# A minibinder for a Myxococcales DUF2384 protein

The target was a DUF2384 domain-containing protein from Myxococcales, possibly represented here by a single domain.

Target sequence: MAPMDSLTKLLGGRTVLGTTLKNEDDLVELVREGLPYASLERVADGLQLTLDEAADSLRLPRRSLSRRKEKGEKLNPQESERALRLARLAVRAEEVLGDMEKVYRWLRKPNRALGGKPPLSMLDVDVGAAQVEHVLGRIQYGVYS

Its site combined helices and loops near the end of the chain, where hydrophobic side chains lay among lysines and arginines. The starting design, a minibinder of 63 residues, met this surface with three strands and two helices.

Starting sequence: MNANVLFVDDLDKDTFKLYVDYMDGNEIKYLKFEQEGDAKDYEEDDEKAIELAKKLIAEYLAR

All structures and binding effects described here were computed and would need confirming by experiment. Each step compared one mutation with the parent, the best design up to that point. Residues cited with numbers up to 63 belong to the binder, and those with higher numbers to the target.

## 1. Methionine in place of Leu6

Methionine in place of Leu6, on the first strand, ranked far lower than the parent. The leucine had rested against target Val135, Arg138 and Ile139, while its backbone hydrogen-bonded to Trp106 and Asn111. The variant could not be placed reliably on the target. A longer, more flexible chain may have fitted this patch poorly, and leucine was kept.

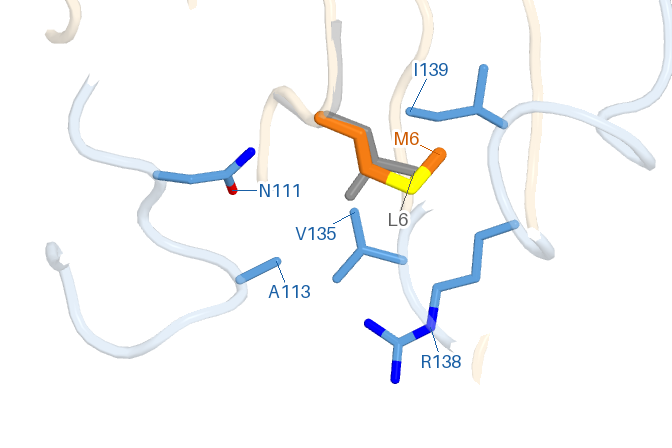
Methionine (orange) in place of Leu6 (gray), overlaid on the parent's pose, with target Asn111, Ala113, Val135, Arg138 and Ile139 in blue. Dashes in these pictures mark polar contacts in a single prediction; some don't hold up in repeat predictions, and the text doesn't count them.

## 2. Asparagine in place of Leu6

With asparagine in place of Leu6, the design ranked lower and was set aside. Its position on the target was also uncertain. Asparagine is close to leucine in size, but its polar amide was probably a poor partner for target Val135 and Ile139.

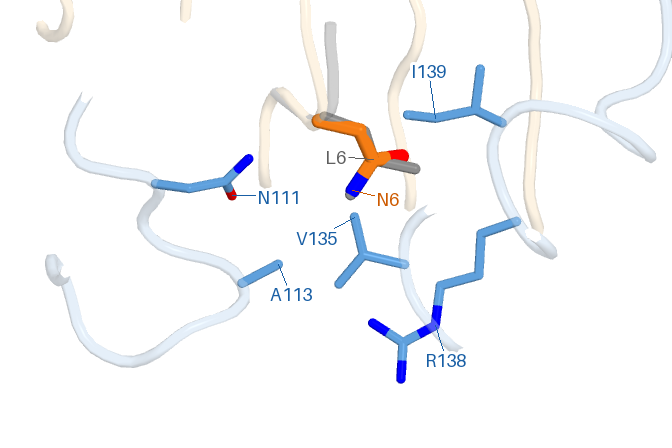
Asparagine in place of Leu6, overlaid on the parent's pose near target Val135, Arg138 and Ile139.

## 3. Aspartate in place of Glu43

Aspartate in place of Glu43, in the first helix, left the ranking about level. A salt bridge to target Arg105 gave way to one with Lys109, and binder Asp45 came against target Pro110. One ion pair seems to have substituted for another, and the parent stayed.

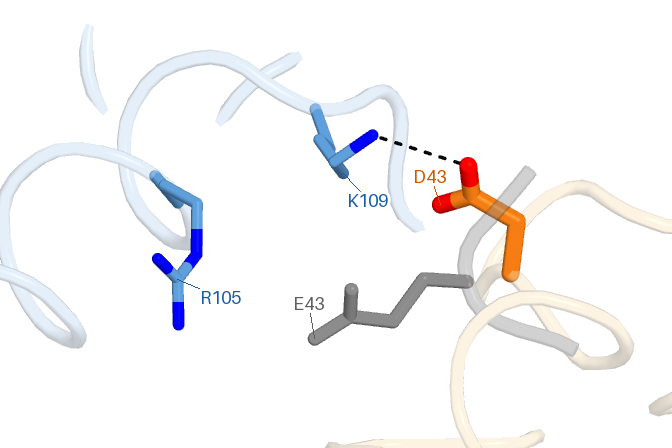
Aspartate in place of Glu43, with target Arg105 and Lys109.

## 4. Leucine in place of Phe7

Leucine in place of Phe7 ranked far lower and was dropped. From the first strand, the phenyl ring had nestled among target Leu97, Lys102, Trp106 and Ile139. No dependable arrangement emerged for the variant, suggesting that a smaller aliphatic group could not stand in for the broad ring.

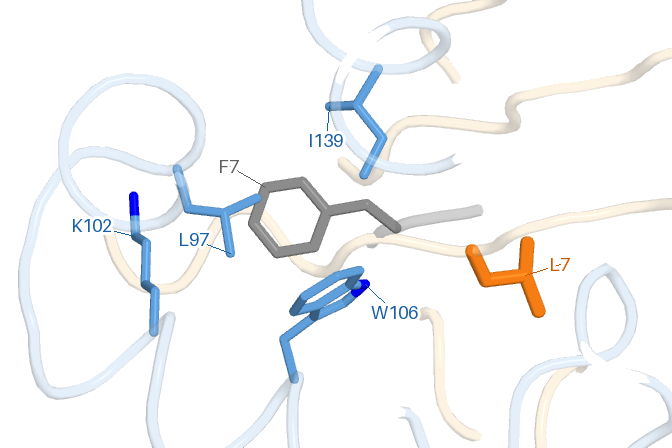
Leucine in place of Phe7, with target Leu97, Lys102, Trp106 and Ile139.

## 5. Leucine in place of Asp21

On the second strand, leucine in place of Asp21 ranked far lower. The aspartate had formed a salt bridge with target Arg138, and the variant had no well-defined binding mode. Leaving the arginine without its countercharge was a plausible cause. Aspartate remained.

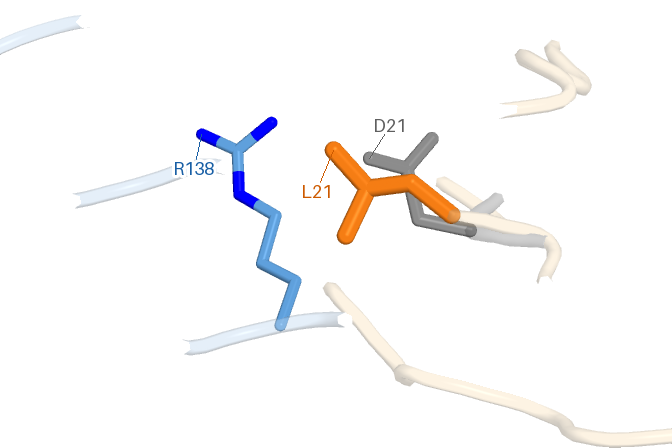
Leucine in place of Asp21, overlaid on the parent's pose beside target Arg138.

## 6. Asparagine in place of Tyr60

The ranking hardly moved with asparagine in place of Tyr60, in the second helix. The ring had leaned on the target's last residue, Ser145, whereas the amide hydrogen-bonded to it. Binder Lys32 also gained a hydrogen bond to the backbone of target Gly142. Such bonds compete with water, which may explain the lack of benefit, and tyrosine was retained.

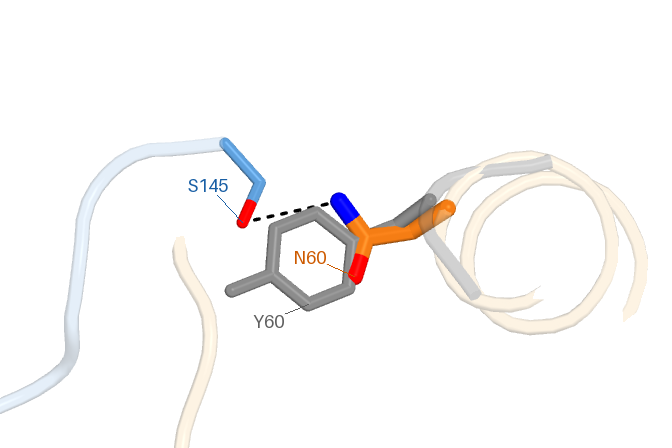
Asparagine in place of Tyr60, with target Ser145.

## 7. Phenylalanine in place of Leu31

Phenylalanine in place of Leu31, on the third strand, ranked alongside the parent and was not adopted. Leucine had only grazed target Gly142, Val143 and Ser145, while the ring settled against Ser145. Binder Tyr19 and Tyr30 gained contact with target Tyr144, and Tyr30 with Gly142 as well. However, binder Phe7 lost its packing against Lys102, Lys17 its packing against Tyr144, and Tyr30 its backbone bond with Val143. The gains and losses apparently cancelled.

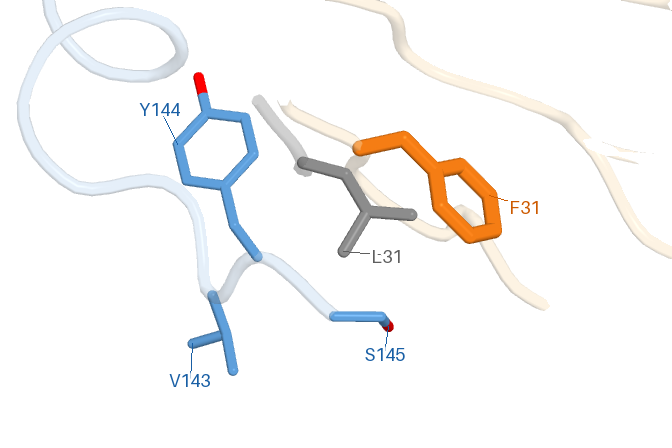
Phenylalanine in place of Leu31, with target Val143, Tyr144 and Ser145.

## 8. Asparagine in place of Lys17

Asparagine in place of Lys17 ranked far lower, so lysine stayed. Extending from the second strand, it had both lain against target Tyr144 and hydrogen-bonded to it. The modelled complex of the variant was too uncertain to interpret, but asparagine may have been too short to cover the tyrosine ring.

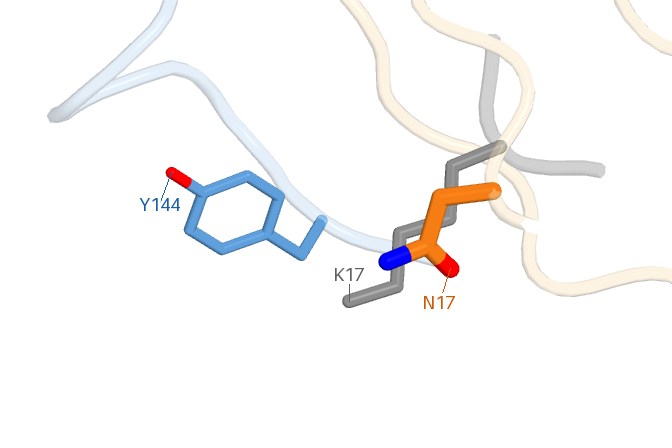
Asparagine in place of Lys17, with target Tyr144.

## 9. Glutamate in place of Asp10

Glutamate in place of Asp10, on the first strand, ranked higher and became the parent. Aspartate had made a salt bridge with target Arg105, whereas glutamate, with the same charge on a longer chain, merely brushed Lys102. These contacts did not explain the improvement.

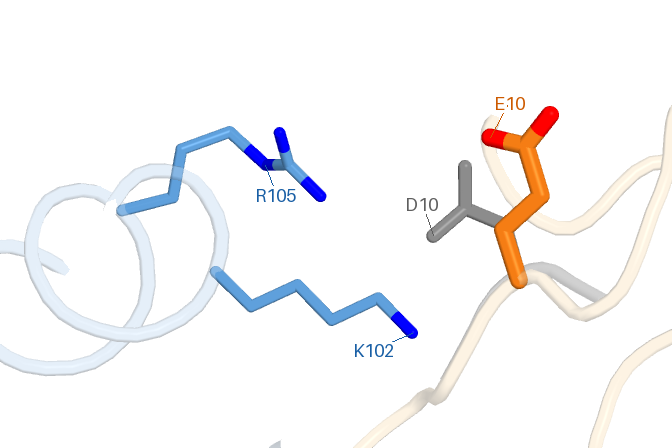
Glutamate in place of Asp10, with target Lys102 and Arg105.

## 10. Threonine in place of Lys32

With threonine in place of Lys32, the design ranked far lower than its Glu10 parent and was discarded. This third-strand lysine had stretched along target Gly142, Val143 and Tyr144, pairing backbone to backbone with Val143 and Ser145. The variant found no convincing placement. Threonine generally suits strands, so the loss of the long side chain was a likelier cause than a disrupted strand.

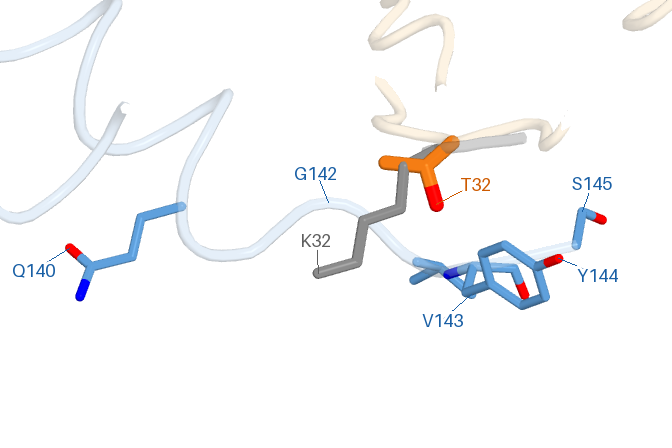
Threonine in place of Lys32, with target Gln140 and Gly142 to Ser145.

## 11. Alanine in place of Tyr30

Alanine in place of Tyr30, also on the third strand, ranked far higher and was carried forward with Glu10. In the parent, tyrosine had pressed against target Arg138, Tyr141 and Gly142. Alanine kept the Arg138 contact and the backbone hydrogen bond with Val143, although binder Lys32 lost its packing against that valine. The ring may have crowded the target's terminal loop, with a methyl group allowing the backbones to pair more comfortably.

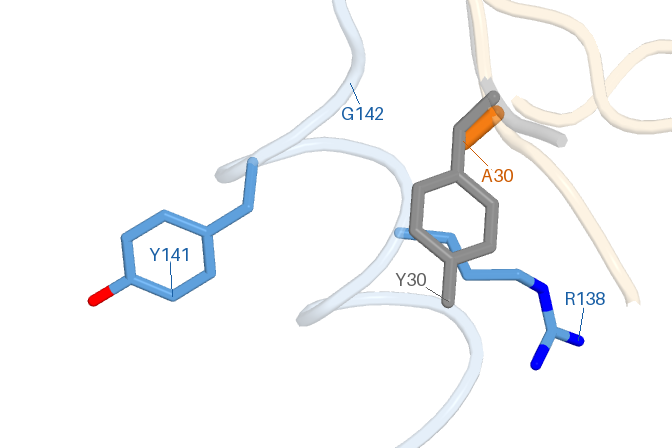
Alanine in place of Tyr30, with target Arg138, Tyr141 and Gly142.

## 12. Arginine in place of Glu43

Arginine in place of Glu43 ranked about the same, and the parent stood. Here the glutamate's contact had been a hydrogen bond from its backbone to target Lys109. Arginine preserved it while bringing a positive charge near target Arg105. The reversal was perhaps tolerated because a backbone bond does not require a particular side chain.

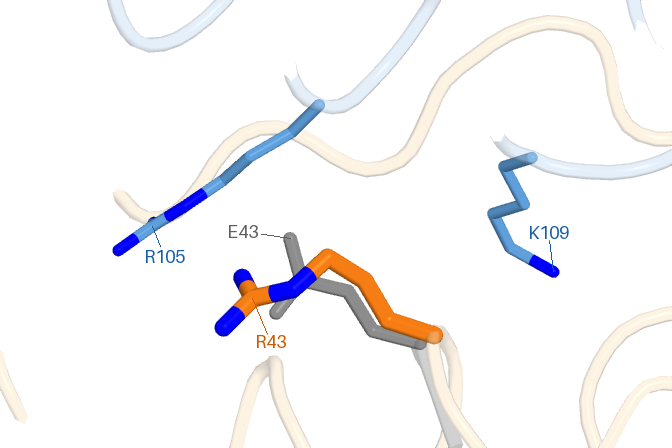
Arginine in place of Glu43, with target Arg105 and Lys109.

## 13. Arginine in place of Phe7

The design with arginine in place of Phe7 ranked far lower and was rejected. Arginine still touched target Leu97 and Ile139 and added a hydrogen bond to the Leu97 backbone. It no longer packed against Trp106 or Lys102, however, and its charge lay close to that of the lysine. Lost aromatic packing, compounded by repulsion, probably outweighed the new bond.

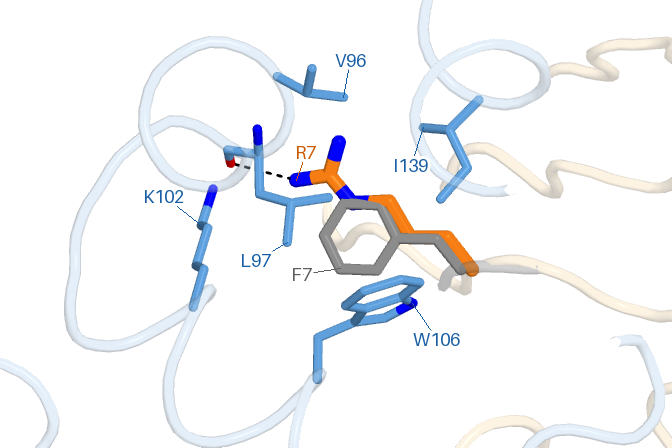
Arginine in place of Phe7, with target Leu97, Lys102, Trp106 and Ile139.

## 14. Threonine in place of Glu43

Threonine in place of Glu43 made no appreciable difference to the ranking, and glutamate was kept. The backbone hydrogen bond to target Lys109 persisted. Acidic, basic and neutral residues had now fared alike here, implying that the side chain contributed little.

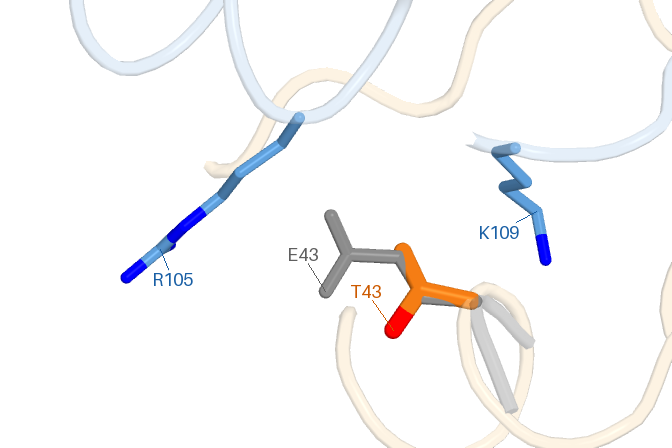
Threonine in place of Glu43, with target Arg105 and Lys109.

## 15. Isoleucine in place of Phe7

Isoleucine in place of Phe7 ranked far lower, leaving the parent unchanged. It maintained contact with target Leu97, Trp106 and Ile139 but lost Lys102. Reaching the hydrophobic residues was evidently not enough, and a flat ring probably filled the space between them better than a branched chain.

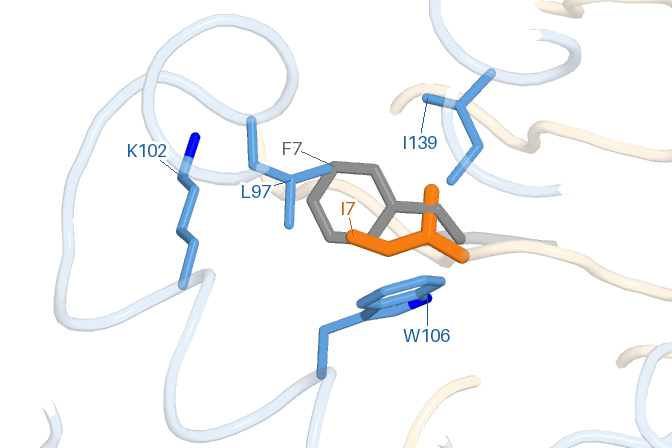
Isoleucine in place of Phe7, with target Leu97, Lys102, Trp106 and Ile139.

## 16. Histidine in place of Tyr19

On the second strand, histidine in place of Tyr19 ranked higher, joining Glu10 and Ala30 in the parent. Both rings lay against target Ile139, but histidine also hydrogen-bonded to that residue's backbone. The smaller ring seems to have positioned a nitrogen for bonding without sacrificing the packing.

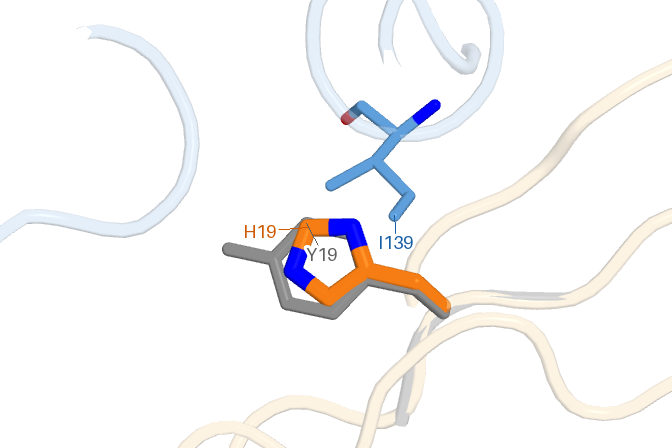
Histidine in place of Tyr19, with target Ile139.

## 17. Leucine in place of Phe7, with a different parent

Leucine in place of Phe7, now in the His19 parent, ranked lower and was not kept. It reached target Leu97 and Ile139 but gave up Lys102 and Trp106. The drop was less severe than in step 4, yet it again suggested that leucine covered too little of the patch.

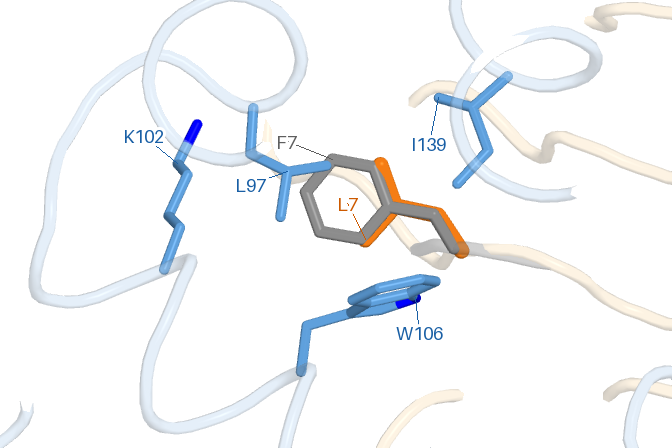
Leucine in place of Phe7, with target Leu97, Lys102, Trp106 and Ile139.

## 18. Phenylalanine in place of Lys17

Phenylalanine in place of Lys17 ranked roughly level with the parent, which was retained. The ring lay against target Tyr144 without lysine's hydrogen bond, and binder Glu34 bonded to that tyrosine instead. Binder Lys32 lost its hydrogen bond to the target Gln140 backbone and its contact with Gly142. Read with step 8, this suggested that reaching Tyr144 mattered more than positive charge.

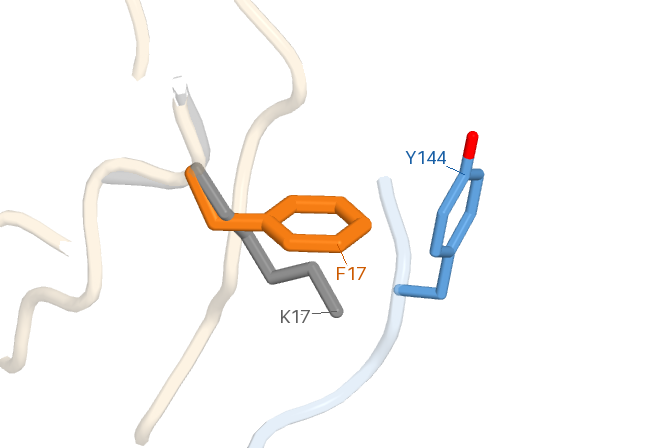
Phenylalanine in place of Lys17, with target Tyr144.

## 19. Isoleucine in place of Asp9

With isoleucine in place of Asp9, on the first strand, the design ranked far lower and was set aside. A salt bridge to target Lys102 was reduced to simple packing, and the bridge that binder Glu43 made with Arg105 in this parent also disappeared. Given the tolerance at position 43, the missing countercharge for Lys102 was the likelier cause.

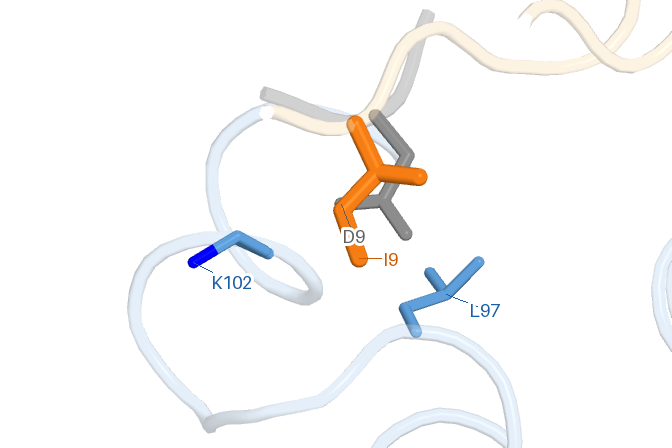
Isoleucine in place of Asp9, with target Leu97 and Lys102.

## What the target wants from a binder

The best design was that of step 16, with glutamate in place of Asp10, histidine in place of Tyr19 and alanine in place of Tyr30. It ranked far higher than the start, and its interface was predicted with confidence.

Final sequence: MNANVLFVDELDKDTFKLHVDYMDGNEIKALKFEQEGDAKDYEEDDEKAIELAKKLIAEYLAR

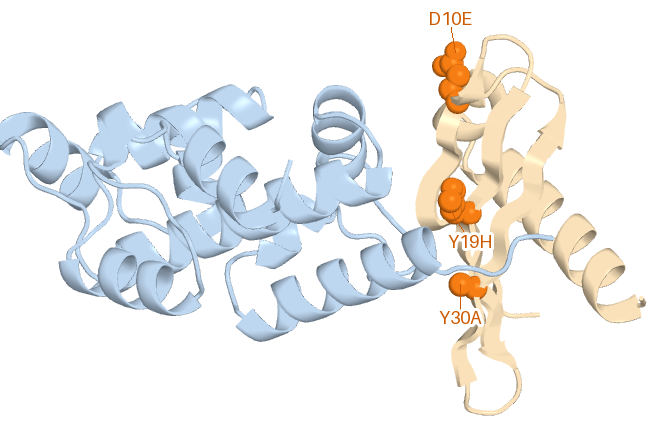
The final complex, with the target in pale blue, the binder in pale orange and the side chains that differ from the start as orange spheres.

The predictions favored a hydrophobic center on the binder's first strand, with leucine at position 6 against target Val135 and Ile139, and phenylalanine at 7 among Leu97, Lys102, Trp106 and Ile139. Around it, they favored aspartates at 9 and 21 to pair with target Lys102 and Arg138, and histidine at 19 to bond to the Ile139 backbone. Glutamate was preferred to aspartate at 10, for no evident structural reason.

Along the target's terminal loop, the models favored backbone pairing with the binder's third strand, a small residue at 30 and a long one, lysine, at 32. Position 17 appeared to need enough reach to cover target Tyr144, which lysine or phenylalanine supplied. Positions 31, 43 and 60 tolerated the mutations tried.

For predicted binding, the changes to avoid were reshaping or adding polarity to the hydrophobic pair at 6 and 7, exchanging the acids at 9 and 21 for hydrophobic residues, placing short polar side chains at 17 or 32, and leaving a bulky ring at 30.